# Nanobody side chains at the edge of a DUF2218 domain

An aspartate in the C-terminal loop is the most distinctive residue of this site on the DUF2218 domain-containing protein from Parapedobacter, because both CDR1 and CDR2 of the nanobody hydrogen-bond to it. All structures here, and all gains, losses and ties, are computed rather than measured.

Target: MKKSISIIQTQAASSYIGKLCRHFRHKTEATYTPTTGRAIFPFGTCEMIAKPDQLVFDITASNAEDIEKIKGVLVRHLLKFSYKEELIIEWQDDMASSTD

Starting nanobody: QVQLVETGGGLVQPGGSLRLSCTASGFTVGKYDMNWVRQAPGKGLEWLSGIISSSGSTYYADSVKGRFTISRDNAKNTLYLQMNSLQPDDTAVYFCAKSLLVLRRGGERPVFNIWGQGTQVTVSS

Modelled complex:
Amino acid sequence: MKKSISIIQTQAASSYIGKLCRHFRHKTEATYTPTTGRAIFPFGTCEMIAKPDQLVFDITASNAEDIEKIKGVLVRHLLKFSYKEELIIEWQDDMASSTD
Amino acid sequence: QVQLVETGGGLVQPGGSLRLSCTASGFTVGKYDMNWVRQAPGKGLEWLSGIISSSGSTYYADSVKGRFTISRDNAKNTLYLQMNSLQPDDTAVYFCAKSLLVLRRGGERPVFNIWGQGTQVTVSS
């Protein structure tokens, strides 16, 4: 299994989790609380945590291609909901093998 | 303390080759998307190549495709740029940079948040 994590600075983490999960619920299994979210896609899983000043995405998939698919899904939908602010997204990935 | 240090620049004749190295400290190269960028005298910054952390997929600007190859050695925490068939127009300061994504009204865009000091490459007879 491959993992990737992003910690995003925002005061609106709980709102984003709700918007994301309500949207994903139309297509896949997604549940949330005021402080957590979980979306289960055919190609992997995203766990979400809302802190007062942070939104955490913790994604898991079988391979690197599926990790990139989940990143794309999250980024596209977060862009739609974050129109009021600028968000900085940095992913910290599992380290690939020593050769590329 | 995060740092990127480029080495391997120098003077080379047209048609020649150089291999640039970029060693990171304070963070792990293999966990982030990494890039090569250059600045020719009196010109703006030109993105050359990038490598995607998770997949190792590589991308190139049209101006260098087929001549330059980006790679990394995660054990040495080092990014490389192999430059072949160098021409005078390749004369520039070469930088490595870590990228991240910024979401704002109008779309998403890559931004380089950590830069090296650069290494000079001069292609001249």
């Amino acid at each position: 299994m491959k993992k990737s994590i992003s910690i995003i600075q925002t005061q609106a983490a709980s709102s984003y989790i709700g918007k994301l999960c309500r949207h994903f619920r139309h297509k896949t299994e997604a549940t949330y609380t005021p402080t957590t979210g979980r979306a289960i896609f055919p190609f992997g899983t995203c766990e979400m945590i809302a802190k007062p000043d942070q939104l955490v995405f913790d994604i898991t998939a079988s391979n690197a291609e599926d990790i990139e698919k989940i990143k794309g899904v999250l980024v596209r939908h977060l862009l739609k909901f974050s129109y009021k602010e600028e968000l900085i997204i940095e992913w910290q990935d599992d380290m690939a093998s020593s050769t590329d | 303390q995060v740092q990127l240090v480029e080495t391997g620049g120098g003077l080379v004749q047209p048609g020649g080759s150089l291999r640039l190295s970029c060693t990171a400290s304070g963070f792990t190269v293999g966990k982030y998307d990494m890039n090569w960028v250059r600045q020719a005298p009196g010109k703006g910054l030109e993105w050359l190549s990038g490598i995607i952390s998770s997949s190792g997929s590589t991308y190139y600007a049209d101006s260098v495709k087929g001549r330059f190859t980006i790679s990394r050695d995660n054990a040495k925490n080092t990014l490389y740029l192999q430059m072949n068939s160098l021409q005078p127009d390749d004369t520039a300061v070469y930088f490595c940079a870590k990228s991240l994504l910024v979401l704002r009204r109008g779309g998403e865009r890559p931004v380089f948040n950590i830069w090296g000091q650069g290494t000079q490459v001069t292609v001249s007879s």

Numbering runs sequentially along each chain, not by an antibody scheme, making that aspartate Asp93. Nearby, the binder's CDR3 pairs with the target strand from Leu87 to Ile89 and reaches a helix bearing Val75, Leu78 and Leu79. Mutations are always in the binder. Each variant is made from and compared with the baseline, meaning the best design so far.

## The target strand and Asp93

The mutation p.Leu100His is predicted to leave stability about unchanged, so the baseline stays. Histidine lies against target Ile88 and Glu90 as this CDR3 leucine does, and binder Asn113 gains a hydrogen bond to Glu90. The position apparently does not need a purely hydrophobic side chain.

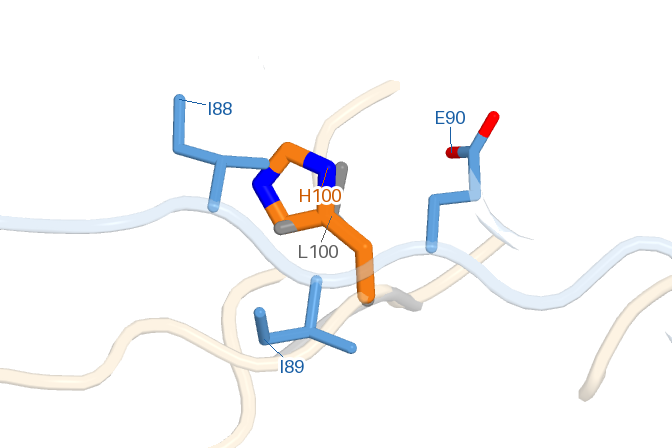
Binder p.Leu100His beside target Ile88, Ile89 and Glu90, with the old side chain gray, the new one orange and target residues blue. Each close-up shows one of several predicted models, with close polar atoms joined by dashes; the text follows the consensus of the predictions, so the two can differ.

In CDR2, p.Ser53Tyr is predicted to destabilize the complex strongly. The serine sits against target Asp93 and hydrogen-bonds to it, whereas the variant has no reliable modelled position. A phenol ring probably cannot fit where a short hydroxyl reaches the aspartate, and serine stays.

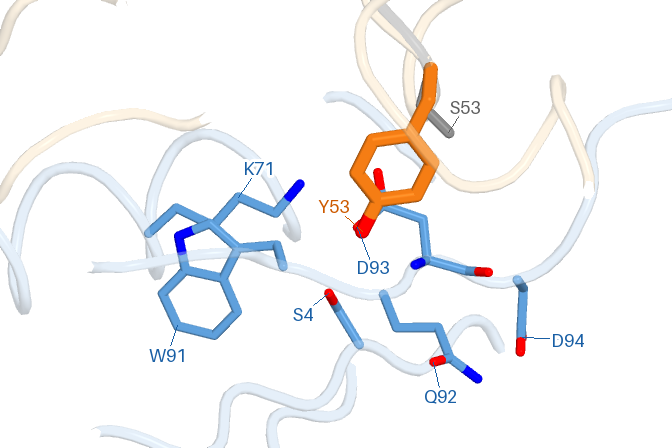
The p.Ser53Tyr variant laid onto the baseline pose, near target Trp91, Gln92 and Asp93.

With p.Leu100Arg, the computed effect is neutral and leucine is retained. Arginine keeps the contacts with target Ile88 and Glu90, and binder Asn113 again bonds to Glu90. The new positive charge forms no salt bridge, so merely being near an acid seems to earn nothing.

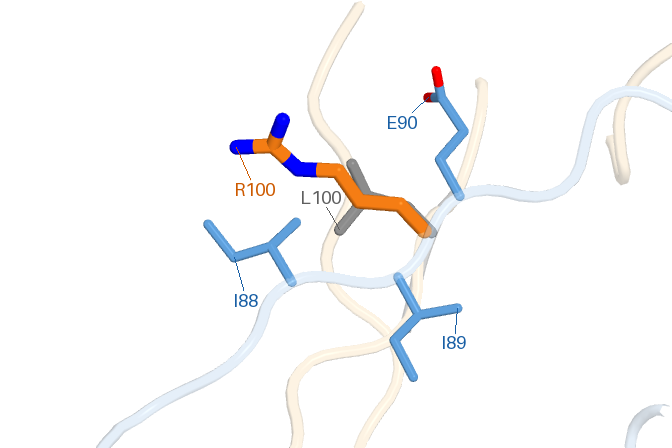
Binder p.Leu100Arg alongside target Ile88, Ile89 and Glu90.

## CDR3 along the helix and adjoining loop

Shortening a side chain with p.Leu103Ala is computed to be highly unfavorable. The leucine nestles among target Leu78, Leu79 and Ile89 while its backbone pairs with Leu87. The alanine variant cannot be placed with confidence and is dropped. Alanine has the same backbone groups, so lost hydrophobic packing is the likely cause.

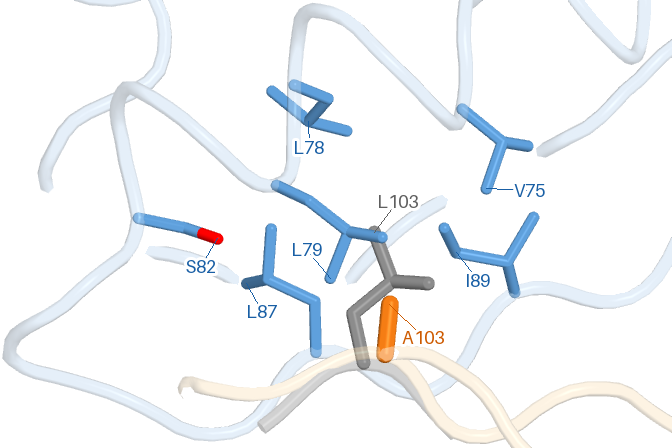
Binder p.Leu103Ala facing target Leu78, Leu79, Leu87 and Ile89.

For p.Arg105Lys, predicted stability hardly moves, and arginine remains. Its hydrogen bond to the backbone of target Tyr83 gives way to a glancing lysine contact, suggesting that this bond contributes little.

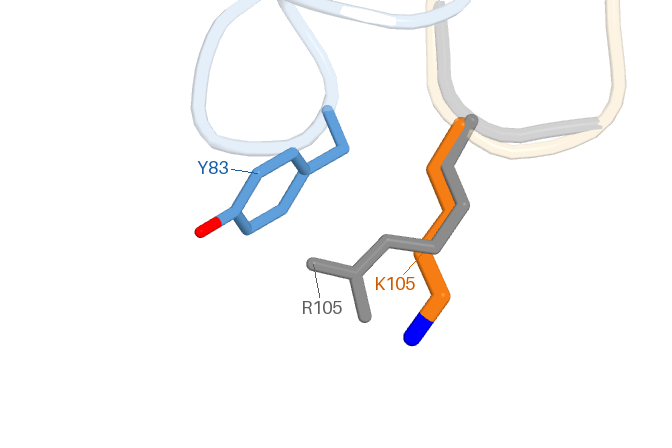
Binder p.Arg105Lys next to target Tyr83.

The mutation p.Leu101Tyr is predicted to destabilize the complex severely and is set aside. Leucine rests on target Val75 and makes a backbone hydrogen bond with Ile89, but no dependable arrangement emerges with tyrosine. Its larger, polar-tipped ring may suit this hydrophobic spot poorly and disturb the strand pairing.

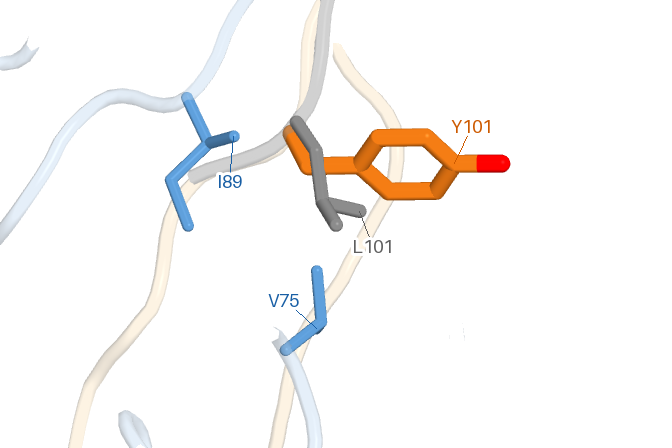
Binder p.Leu101Tyr with target Val75 and Ile89.

## CDR1 and CDR2 around the C-terminal loop

In CDR1, p.Tyr32Leu is computed to be unfavorable and is not kept. Tyrosine covers target Glu90 and Gln92 and hydrogen-bonds to the latter. Leucine reaches only Glu90, and binder Lys31 also loses its contact with Gln92. A broad, flat ring seems better suited to spanning this stretch.

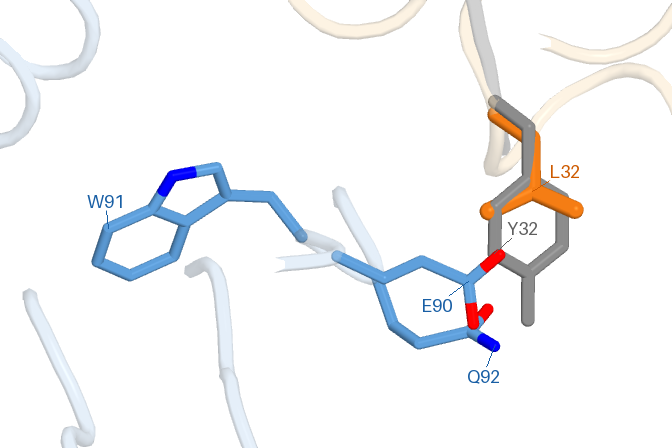
Binder p.Tyr32Leu over target Glu90, Trp91 and Gln92.

Next door, p.Lys31Ser is predicted to stabilize the complex and becomes the baseline. Lysine's packing against target Gln92 goes, as does that of binder Ser54 against Asp93. However, position 31 keeps its main-chain bond with Asp93, and the serine hydroxyl adds a bond to that residue's backbone. This short polar link plausibly outweighs a flexible lysine's contact.

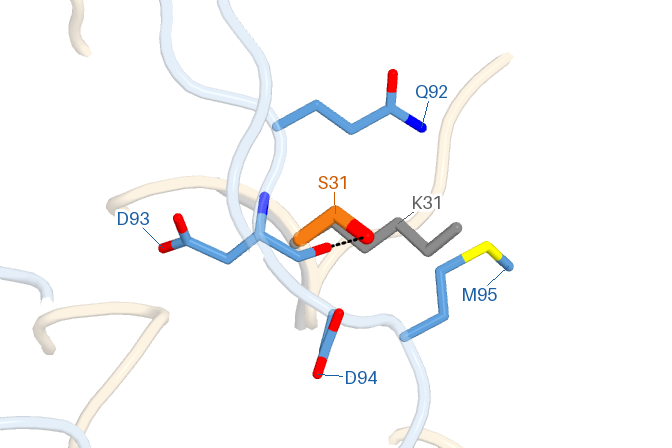
Binder p.Lys31Ser beside target Gln92, Asp93, Asp94 and Met95.

The CDR2 mutation p.Ser55Thr is computed to be favorable and is carried forward. Serine only grazes target Ala64, while threonine settles against it. The extra methyl group probably supplies useful nonpolar contact, even though binder Asn74 loses its hydrogen bond to the backbone of target Ser97.

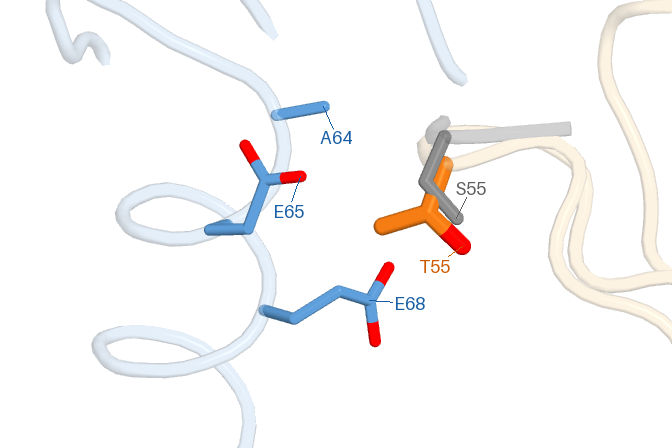
Binder p.Ser55Thr near target Ala64, Glu65 and Glu68.

Together, p.Ser31Asp/p.Tyr32Trp/p.Ser54Leu are predicted to destabilize the complex greatly, and none is kept. In this baseline, binder Ser31 bonds to target Asp93, Tyr32 lies across target Glu90, Trp91 and Gln92, and Ser54 bonds to target Glu68 and Asp93. The variant yields no trustworthy structure. Charge repulsion near Asp93, an oversized ring or the missing hydroxyl beside Glu68 could each contribute.

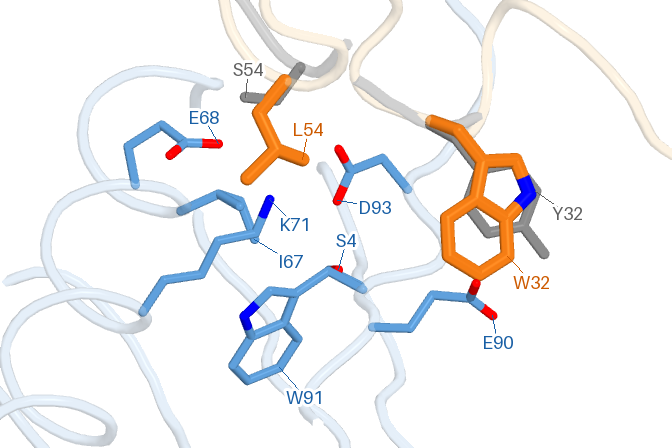
Binder p.Ser54Leu and p.Tyr32Trp superimposed on the baseline pose, with target Glu68, Glu90, Trp91 and Asp93.

## The CDR3 flank and the CDR1 ring

The computed effect of p.Arg104Phe is strongly unfavorable, so arginine stays. It lies against target Glu86, whereas the phenylalanine variant's placement is uncertain. This loop also carries Glu85, and an acidic surface presumably suits a flexible cation much better than a nonpolar ring.

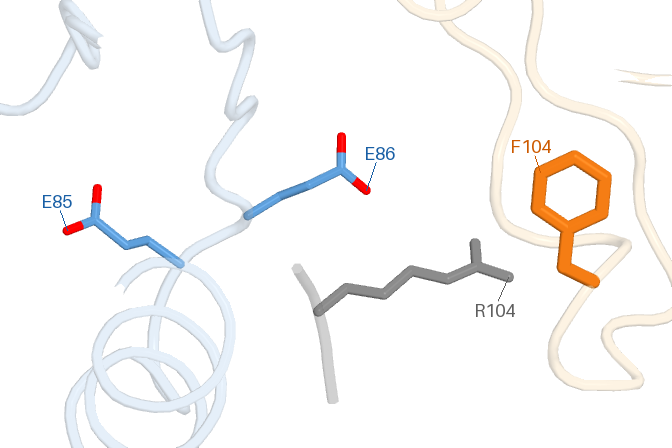
The p.Arg104Phe variant overlaid on the baseline pose, beside target Glu85 and Glu86.

Combining p.Val29Leu/p.Tyr32Phe/p.Glu108Ala is predicted to stabilize the complex, and all three enter the baseline. The contacts do not explain why. Binder position 29 has no consistent target contact either way, Phe32 covers target Glu90, Trp91 and Gln92 as tyrosine does, and position 108 still just brushes target Val75 and Leu79. Better internal packing or less negative charge could help, but no single mutation can be credited.

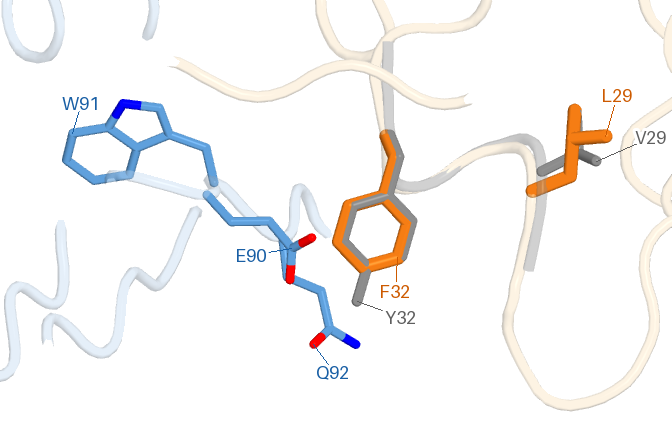
Binder p.Tyr32Phe and p.Val29Leu with target Glu90, Trp91 and Gln92.

## The hydrophobic patch around Val75

Introducing p.Leu101Lys is computed to be very unfavorable, and the baseline holds. Leucine contacts target Val75 and pairs with the Ile89 backbone, while the lysine variant has no well-defined bound position. Burying a charge here would probably be costly. Taken with the tyrosine result, this suggests a need for a moderately sized, nonpolar side chain.

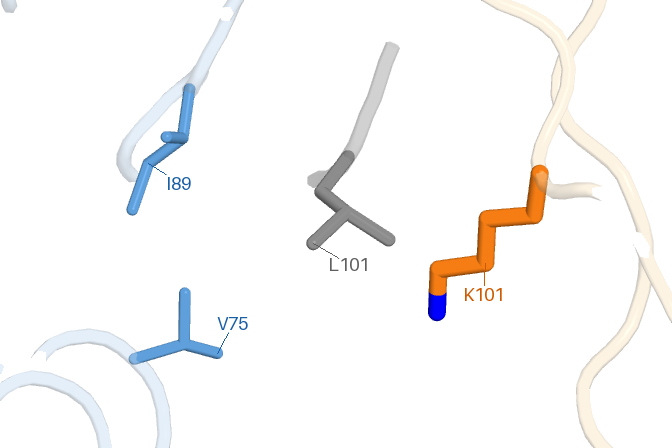
The p.Leu101Lys variant placed on the baseline pose, with target Val75 and Ile89.

The isomer swap p.Leu103Ile makes no appreciable difference to predicted stability and is not adopted. Isoleucine trades contact with target Leu78 for Val75, while retaining Leu79, Ile89 and the backbone bond to Leu87. Compared with alanine, it suggests that enough hydrophobic volume matters more than the exact branching.

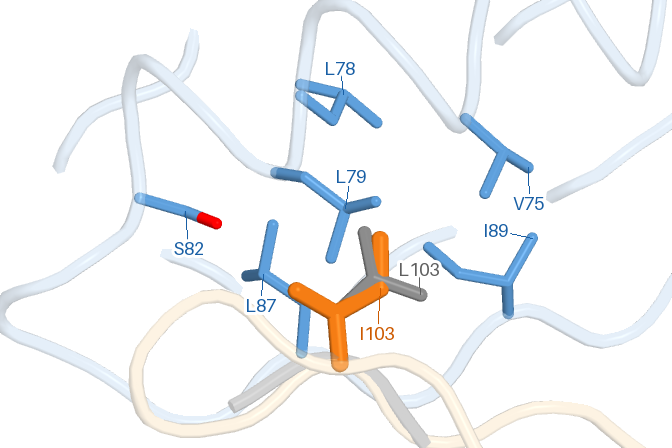
Binder p.Leu103Ile among target Val75, Leu78, Leu79 and Ile89.

## Across the three binding loops

The set p.Gly30Ser/p.Ser31Phe/p.Ala108Tyr is predicted to destabilize the complex sharply and is discarded. Binder position 30 shifts its faint contact from target Met95 to Asp93. Phe31 leans on target Gln92 and Asp93 and keeps the main-chain bond, but lacks serine's hydroxyl bond. Tyr108 now rests on target Val75. Meanwhile, target Met95 loses binder Thr28 and Asn74 and meets Ser54 instead. The added packing apparently cannot offset the disturbance around this loop, though the causes cannot be separated.

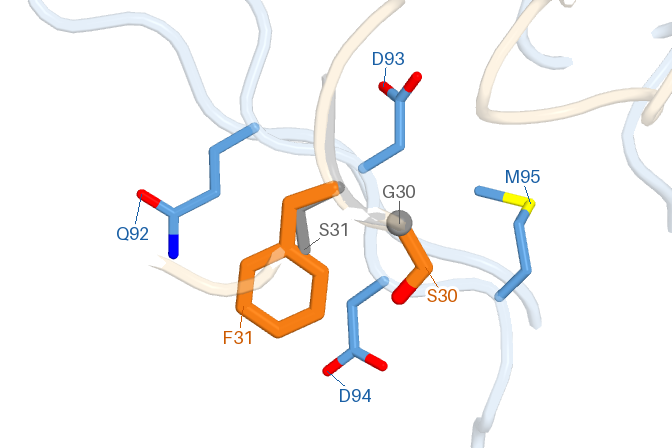
Binder p.Ser31Phe and p.Gly30Ser along target Gln92, Asp93, Asp94 and Met95.

For p.Phe32Tyr/p.Ser53Asn/p.Leu103Ile, the computed result is highly unfavorable, leaving the baseline in place. Tyr32 adds a hydrogen bond to target Gln92, and Ile103 again shifts from target Leu78 to Val75. Asn53 still bonds to target Asp93 but no longer packs against it, and binder Ser54 loses its backbone bond to that aspartate. Since isoleucine alone is neutral and tyrosine serves in earlier baselines, position 53 is the likeliest culprit, although it is not isolated.

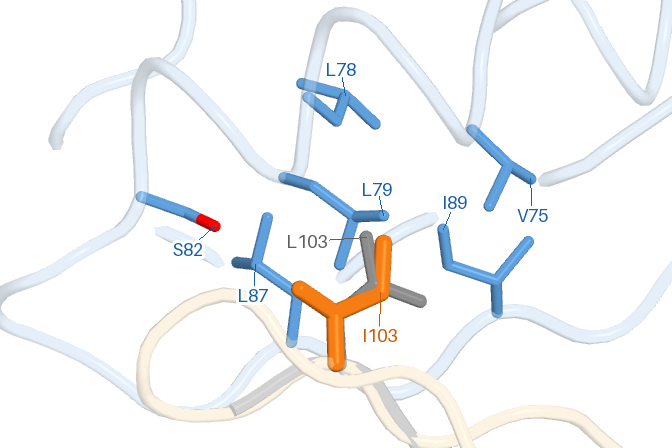
The p.Leu103Ile part of this variant, near target Val75, Leu78, Leu79 and Ile89.

With p.Thr28Glu/p.Ser53Ala/p.Ser54Arg, a large destabilization is predicted, and none of the three is retained. In the baseline, Thr28 touches target Met95, both serines bond to target Asp93, and Ser54 also engages target Glu68. The variant's binding geometry is unresolved. Arginine might seem a match for these acids, but its bulk, the lost hydroxyls or the new charge beside Met95 may outweigh any attraction.

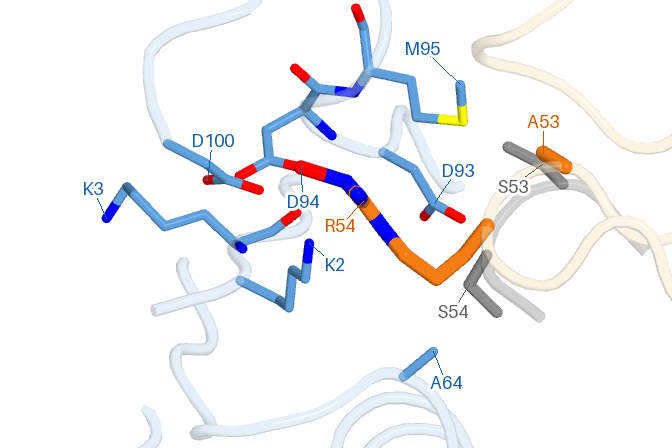
Binder p.Ser54Arg and p.Ser53Ala laid onto the baseline pose, near target Ala64, Asp93, Asp94 and Met95.

The combination p.Ser54Asn/p.Leu100Lys/p.Asn113Tyr is computed to be unfavorable and is not carried forward. Asn54 still hydrogen-bonds to target Glu68 and Asp93, with its packing moved from Glu68 to Ala64 and Asp93. Lys100 preserves the contacts with target Ile88 and Glu90. Tyr113 gives up the bond that asparagine makes to Glu90 in this baseline and merely skims Ile88, while binder Thr28 and Asn74 leave target Met95. Those losses offer a plausible explanation, without singling out one mutation.

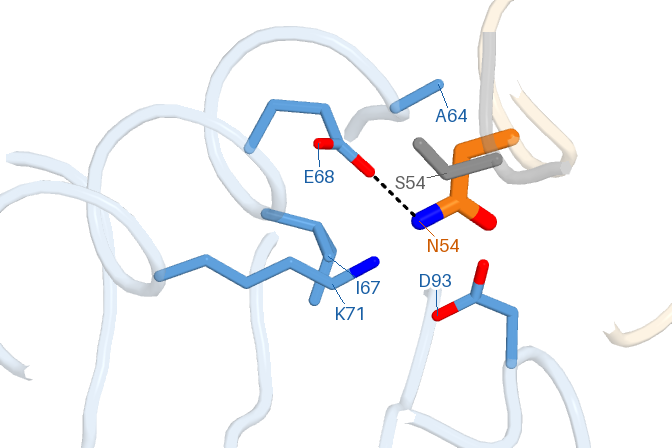
Binder p.Ser54Asn among target Ala64, Glu68, Lys71 and Asp93.

## The whole interface

The best design overall carries p.Val29Leu/p.Lys31Ser/p.Tyr32Phe/p.Ser55Thr/p.Glu108Ala. It is predicted to form a much more stable complex than the starting nanobody, and its interface is modelled with confidence.

Final nanobody: QVQLVETGGGLVQPGGSLRLSCTASGFTLGSFDMNWVRQAPGKGLEWLSGIISSTGSTYYADSVKGRFTISRDNAKNTLYLQMNSLQPDDTAVYFCAKSLLVLRRGGARPVFNIWGQGTQVTVSS

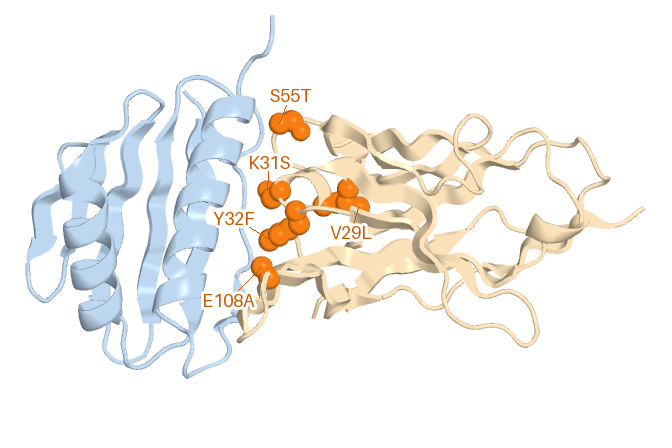
The final complex, with the target pale blue, the binder pale orange and side chains that differ from the start as orange spheres.

The predictions favor a CDR3 that pairs with the backbone of target Leu87 and Ile89 and presents aliphatic side chains to the neighboring helix. That means leucine at binder position 101, avoiding tyrosine or lysine, and leucine or isoleucine at 103, avoiding alanine. Keep binder Arg104 and Lys98, which form salt bridges with target Glu86 and Glu90 respectively in the final model, though Lys98 is never varied. Binder positions 100 and 105 tolerate the single substitutions tried.

Around target Asp93, the predictions favor small hydrogen-bonding residues, with serines at binder positions 31, 53 and 54, although the evidence for 54 comes only from combined mutations. They also favor a phenylalanine or tyrosine ring at 32, spanning target Glu90 to Gln92, and threonine at 55 against target Ala64. Avoid crowding the aspartate with bulky side chains or giving up its close hydrogen bonds for extra packing.